# Mutating a minibinder against a DinB-like protein

The target is a DinB-like domain-containing protein from Isosphaeraceae.

Target sequence: MSPKDVLRSNLEVSRFIVDGYLADFSDGDLLVRPLPGMNHVAWQLGHLIGSERHFAELVHPGGSPPLPEGFAEAHAKEAAGVDDPSKFKTLAEYRSIWEQQRAATLAALDAAPEADLDKADPEKYPDYAPTISRILLLIGTHPVMHVGQFVAVRRVQGKPIIM

Starting minibinder: GFDSDDDFFDFFDFDGDDDMSLEEFMEMLEELKDEELDDDQADFFLQYALLKIMYFASKGVSDEDLSNVNQLIMDIMMQLIRNLRNQ

Predicted starting complex, target first:
């Protein structure tokens, strides 16, 4: 097992978990708010994709594909209250965009010098994720932390309970 | 370290008859920070840790508590990375 195997495993397991929770969602399920003020899953998926892209670009500038036109704005914090279906993507589209971004994230991992993985760089990296390793770990764990909101949608839509 | 793989898996109660609170899990993670893991234990931890984040997230644990447990898990993964680099 190498240092990069740890980072790769974290990214792969996180994707498997999130995909499992979303496997039986329709496109309509993506726009459900389980409680007033909760983010719907479409916004959350775009937020997660944009967040991963931001962090991957800190690690490997220029390595990530462009997002669709208007995508960043549609999933910004200011847009969290938007319910208009025309502003969001289908589940298949979100998965496709995310797969392309995750491939770039894995390429960023592959390109990173192993000697730099745990070097702090306060000019490049945020205080809460101050090294390449910490950033790549956060990319993996962050989507799993959103599972609670997916569970809320699953419950109000009458879907099977997962774990 | 752990004397055997069975001691390691017993430590986490891997068989899944577990009613562990978030606080108990975080205490376990604090103890684990000082351990050296072999490859099998590390591979188990990498999968188990994400399943526990998923479990607590599904139970509606607060965002602050999820962030705290995630920080502890990332600290252990960072220590694993550092140990592997020094081999």
């Amino acid at each position: 097992m190498s240092p990069k195997d740890v980072l790769r495993s974290n990214l792969e397991v996180s994707r498997f978990i999130v995909d499992g929770y979303l496997a039986d969602f329709s496109d309509g399920d993506l726009l459900v708010r389980p409680l007033p003020g909760m983010n719907h899953v479409a916004w959350q998926l775009g937020h997660l994709i944009g967040s991963e892209r931001h962090f991957a670009e800190l690690v490997h500038p220029g390595g990530s594909p462009p997002l669709p036109e208007g995508f960043a704005e549609a999933h910004a914090k200011e847009a969290a209250g938007v319910d208009d279906p025309s502003k969001f993507k289908t589940l298949a589209e979100y998965r496709s965009i995310w797969e392309q971004q995750r491939a770039a994230t894995l390429a960023a991992l592959d390109a990173a010098p192993e000697a730099d993985l745990d070097k702090a760089d306060p000019e490049k990296y945020p205080d809460y994720a101050p090294t390449i390793s910490r950033i790549l770990l956060l990319i993996g764990t962050h989507p799993v932390m959103h599972v609670g909101q997916f569970v809320a949608v699953r419950r109000v839509q009458g879907k099977p309970i997962i774990m | 370290g752990f004397d055997s793989d069975d001691d390691f898996f017993d430590f986490f109660d891997f068989d899944g008859d577990d009613d562990m609170s978030l606080e108990e899990f975080m205490e376990m993670l604090e103890e684990l920070k000082d351990e050296e893991l072999d490859d099998d234990q590390a591979d188990f931890f990498l999968q188990y840790a994400l399943l526990k984040i998923m479990y607590f997230a599904s139970k509606g644990v607060s965002d602050e508590d999820l962030s705290n447990v995630n920080q502890l898990i990332m600290d252990i993964m960072m220590q694993l990375i550092r140990n592997l680099r020094n081999q």

All structures and mutation effects described here were computed, and none was measured experimentally.

## Round 1: Tyr55Phe/Leu80Ile/Leu84Trp

In the starting binder, Tyr55 grazed the target's Met163, Leu80 rested on its Val6, and Leu84 lay against its Met1 and Pro3. The calculation strongly disfavored the triple mutation, and the starting sequence remained the working design. No reliable complex emerged. Tryptophan may have been too bulky, but the three effects could not be separated.

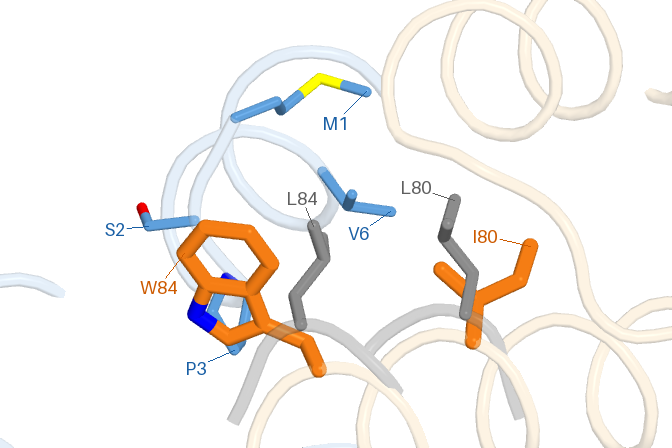
Leu84Trp and Leu80Ile near target Met1, Pro3 and Val6, with old side chains gray, new ones orange and target residues blue. These views use one predicted model apiece and draw its polar contacts as dashes; only those that persist from model to model count as bonds in the text.

## Round 2: Leu46Met

Leu46, in the binder's third helix, touched target Met1 and Val6. With methionine, predicted affinity fell, and leucine stayed. The binding mode became uncertain, perhaps because a flexible, unbranched chain fitted this spot less firmly.

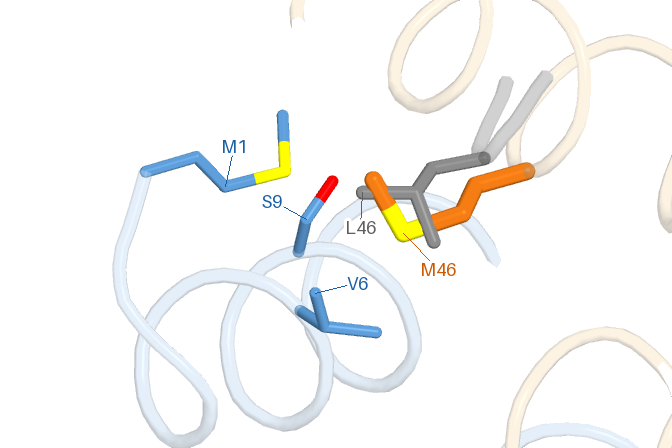
Leu46Met beside target Met1, Val6 and Ser9.

## Round 3: Met78Asn

Met78, in the binder's fourth helix, lay across target Asp118, Ser133, Arg134 and Leu137. The modelled interface improved, and Asn78 entered the working design. Asparagine hydrogen-bonded to Asp118 and Ser133 while staying against Arg134. A small, neutral polar group probably suited this largely polar patch better than a long hydrophobic chain.

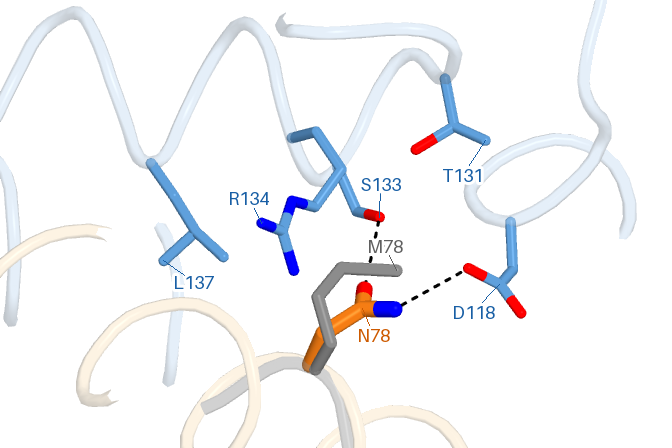
Met78Asn among target Asp118, Ser133, Arg134 and Leu137.

## Round 4: Met74Asp

The binder's Met74 covered target Leu137 and Leu138. The predicted effect of aspartate was strongly negative, so it was dropped. The binder could not be placed dependably, likely because a charge had replaced hydrophobic cover over the two leucines.

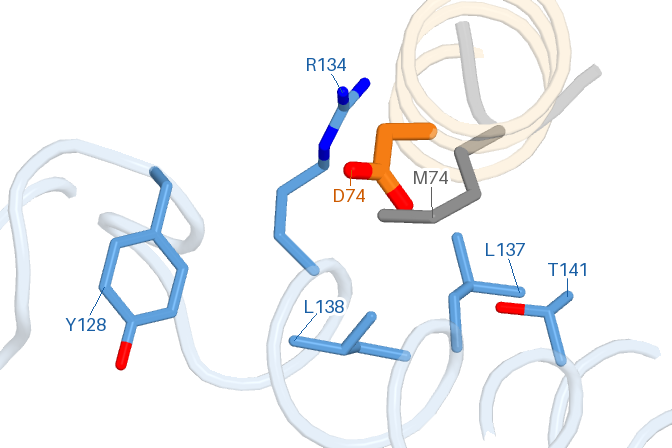
Met74Asp, laid onto the earlier design's pose, near target Arg134, Leu137 and Leu138.

## Round 5: Leu50Phe/Leu66Glu/Asn78Gln

Binder Leu50 sat among target Asn10, Val13, Ser14 and Thr141, Leu66 touched Met145, and Asn78 bonded to Asp118 and Ser133. Predicted affinity fell sharply, and none of the mutations was kept. The model settled on no clear arrangement. Crowding at position 50, a charge beside Met145 or the longer amide at 78 could each have contributed.

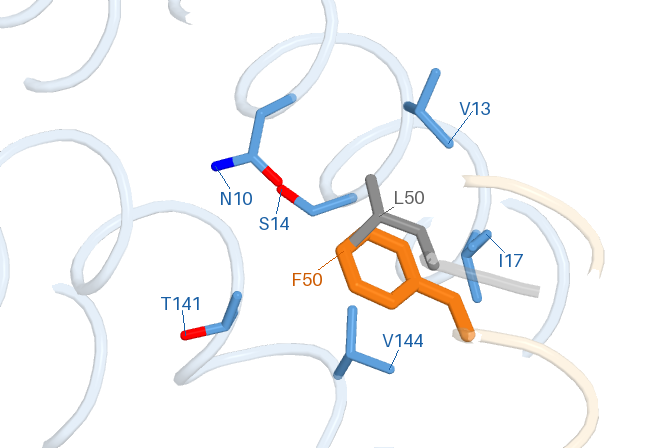
Leu50Phe near target Asn10, Val13, Ser14 and Thr141.

## Round 6: Asn78Asp

This mutation put a charge on binder Asn78, which bonded to target Asp118 and Ser133 and touched Arg134. The calculation disfavored it, and asparagine stayed. Asp78 kept the Ser133 bond and gained a salt bridge to Arg134, but lost the bond to Asp118, while contacts along the third helix shifted. Repulsion between the two aspartates plausibly outweighed the new ion pair.

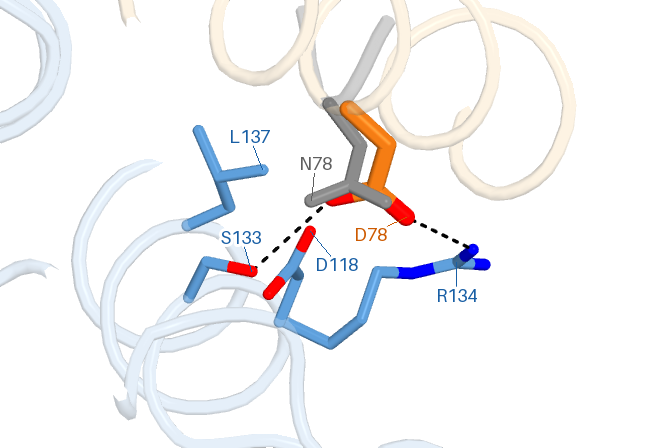
Asn78Asp near target Asp118, Ser133 and Arg134.

## Round 7: Ile81Ala

The binder's Ile81 nestled against target Pro3, Val6 and Leu7. The modelled interface deteriorated severely, and isoleucine was retained. No trustworthy complex formed, presumably because a lone methyl group left this hydrophobic patch unfilled.

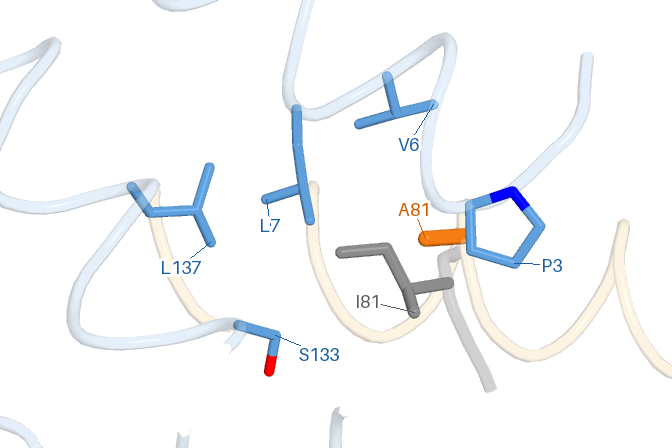
Ile81Ala facing target Pro3, Val6 and Leu7.

## Round 8: Asp18Glu

Asp18, in a binder loop, had no lasting contact with the target. The predicted effect was positive, and Glu18 joined the working design. Glutamate did not engage the target either, so the contacts left this gain unexplained.

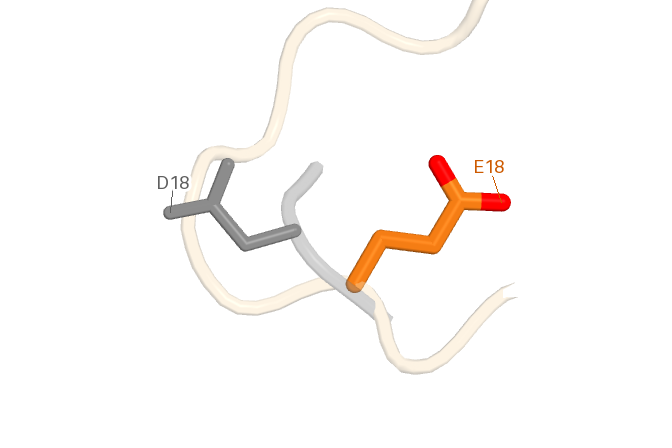
Asp18Glu, with no target residue close enough to be drawn.

## Round 9: Ala42Arg/Leu51Ile/Asn70Pro

Binder Ala42 touched target Met1, Leu51 touched Ile17, and Asn70 hydrogen-bonded to Thr141 while leaning on Met145. This set was heavily disfavored by the calculation and was discarded. It gave no credible binding geometry. Proline was a natural suspect, since it disrupts helices and cannot make asparagine's hydrogen bond, but it was not tested alone.

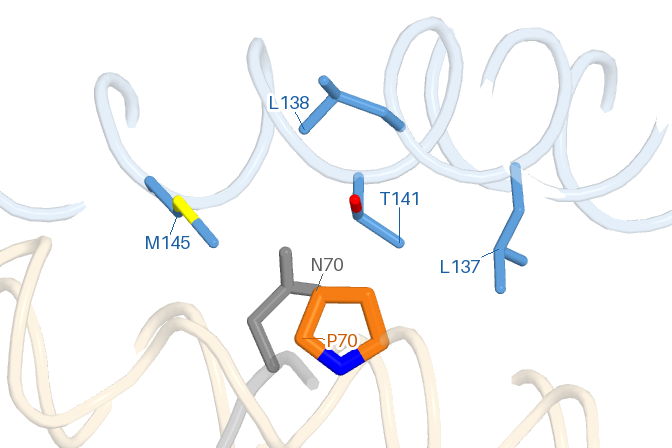
Asn70Pro near target Thr141 and Met145.

## Round 10: Leu84Val

Leu84, near the binder's C-terminus, lay against target Met1 and Pro3. Valine brought a steep fall in predicted affinity and was not adopted. The binder's placement became unreliable. Being shorter and less suited to helices, valine may have failed to reach these residues.

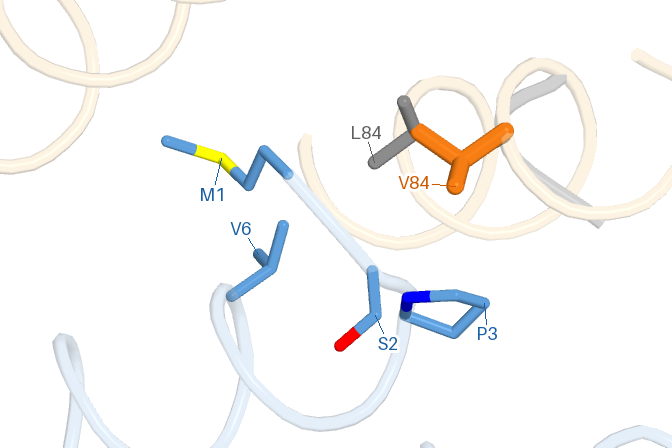
Leu84Val beside target Met1 and Pro3.

## Round 11: Asp39Asn

The binder's Asp39 touched target Met1 and hydrogen-bonded to its backbone. The predicted effect was strongly negative, so aspartate stayed. No well-defined complex was obtained. Because asparagine has almost the same shape, the charge probably mattered, perhaps by attracting the target's N-terminus.

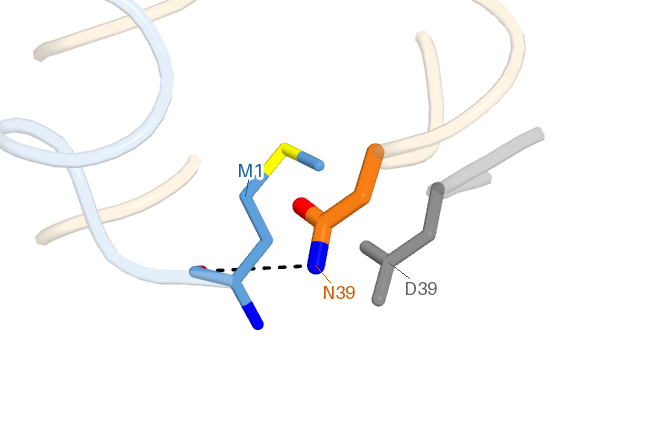
Asp39Asn next to target Met1.

## Round 12: Leu46Ile

In the working design, Leu46 now touched only target Val6. The calculation favored isoleucine, which was carried forward. Ile46 kept Val6 and added Ser9 and Asn10, although binder Leu80 lost touch with Val6. Branching close to the backbone may have fitted this stretch of target helix better than either leucine or methionine.

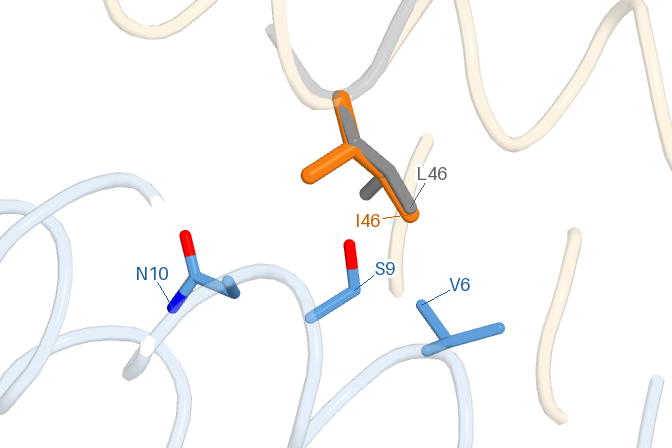
Leu46Ile against target Val6, Ser9 and Asn10.

## Round 13: Asp39Leu

Here a hydrophobic residue replaced binder Asp39, the hydrogen-bonding partner of the target's Met1 backbone. The modelled interface deteriorated, and the mutation was set aside. Leu39 still touched Met1 but made no hydrogen bond, and binder Ala42 lost its Met1 contact. This again suggested a role for the carboxylate, though the contacts did not explain why leucine cost less than asparagine.

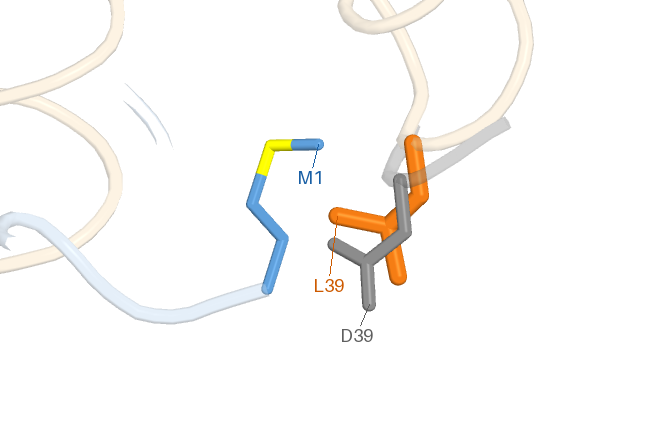
Asp39Leu next to target Met1.

## Round 14: Met54Ala/Ser58Ala/Asn78Thr

Binder Met54 reached target Tyr21, Val144, Val147 and Met163, Ser58 touched Val151, and Asn78 bonded to Asp118 and Ser133. Predicted affinity rose, and all three mutations entered the working design.

Ala54 only brushed Ile17, Tyr21, Val144 and Val147, while Ala58 and neighboring binder Lys59 met Met163. Thr78 hydrogen-bonded to Arg134, as did the backbone of binder Met74. Smaller side chains may have let the helices settle against the target, but no single mutation could be credited.

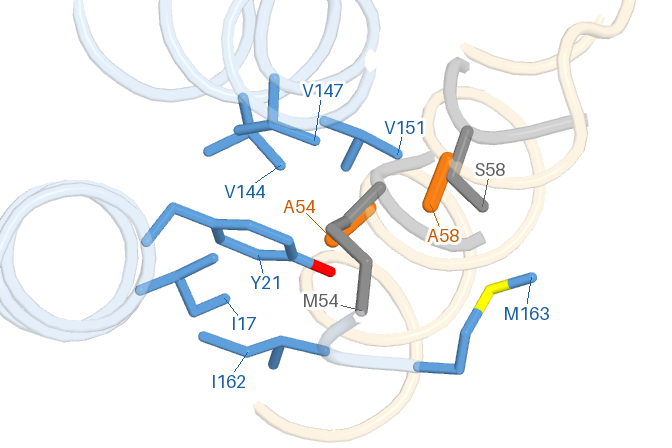
Met54Ala and Ser58Ala near target Tyr21, Val144, Val147, Val151 and Met163.

## Round 15: Ile53Phe

The binder's Ile53 rested on target Thr141, Val144 and Met145. Predicted affinity was essentially unchanged, and the working design kept isoleucine. Phe53 touched the same three residues, while its neighbors gained some contacts and lost others. The site apparently accommodated a ring without rewarding it.

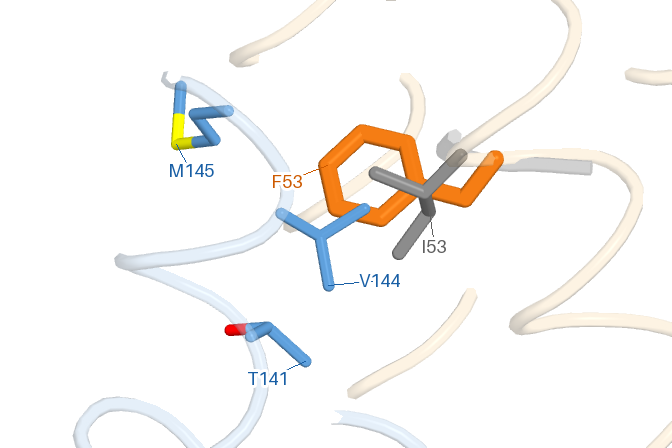
Ile53Phe against target Thr141, Val144 and Met145.

## Round 16: Gln71Phe

Binder Gln71 hydrogen-bonded to target Arg134. The predicted effect was about neutral, so glutamine remained. Phe71 gave up that bond and leaned on Tyr128 instead, an aromatic contact that may have roughly repaid the loss.

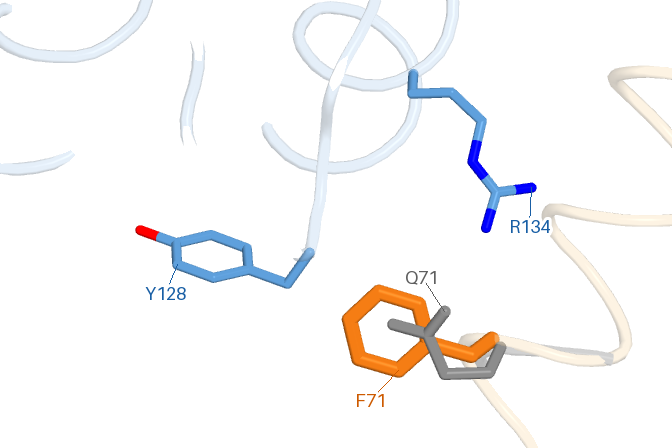
Gln71Phe near target Tyr128 and Arg134.

## Round 17: Leu50Trp

The binder's Leu50 sat among target Asn10, Val13 and Thr141. The modelled interface deteriorated greatly, and leucine was kept. Trp50 retained those partners and even hydrogen-bonded to Asn10, but binder Ile46 lost Asn10, and Ile53 lost Thr141 and Met145. The large ring likely propped its neighbors away from the target.

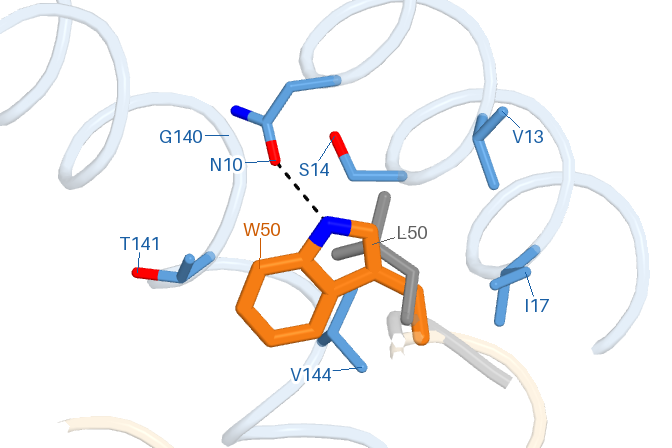
Leu50Trp among target Asn10, Val13 and Thr141.

## The resulting design

The best design was the one from round 14, carrying Asp18Glu/Leu46Ile/Met54Ala/Ser58Ala/Met78Thr relative to the start. The calculation favored it strongly over the starting binder and modelled its interface with confidence.

Final sequence: GFDSDDDFFDFFDFDGDEDMSLEEFMEMLEELKDEELDDDQADFFIQYALLKIAYFAAKGVSDEDLSNVNQLIMDIMTQLIRNLRNQ

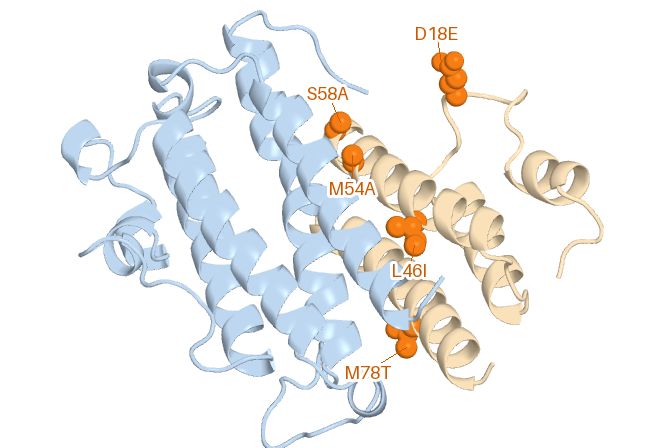
The final complex, with the target pale blue, the binder pale orange and side chains that differ from the start as orange spheres.

## What the predictions favored for this target

The binder's third and fourth helices carried the interface. The predictions favored well-fitted hydrophobic side chains at binder Ile46, Leu50, Met74, Ile81 and Leu84, covering the target's N-terminal residues, first helix, Leu137 and Leu138. Position 53 accepted isoleucine or phenylalanine. Alanines at 54 and 58 were favored as part of a combination with Thr78.

Among polar positions, the predictions preferred aspartate at 39, beside target Met1, and a small, neutral hydrogen-bonding residue at 78, near target Asp118 and Arg134. Binder Asn70 also bonded to Thr141, and salt bridges joined binder Asp75 to Arg134 and Arg82 to Asp118, though none was tested alone. Position 71 tolerated glutamine or phenylalanine.

The calculations argued against tryptophan at 50, methionine at 46, smaller side chains at 81 or 84, aspartate at 74 or 78, and removing the charge at 39. A new hydrogen bond or salt bridge did not ensure higher predicted affinity when existing contacts were lost with it.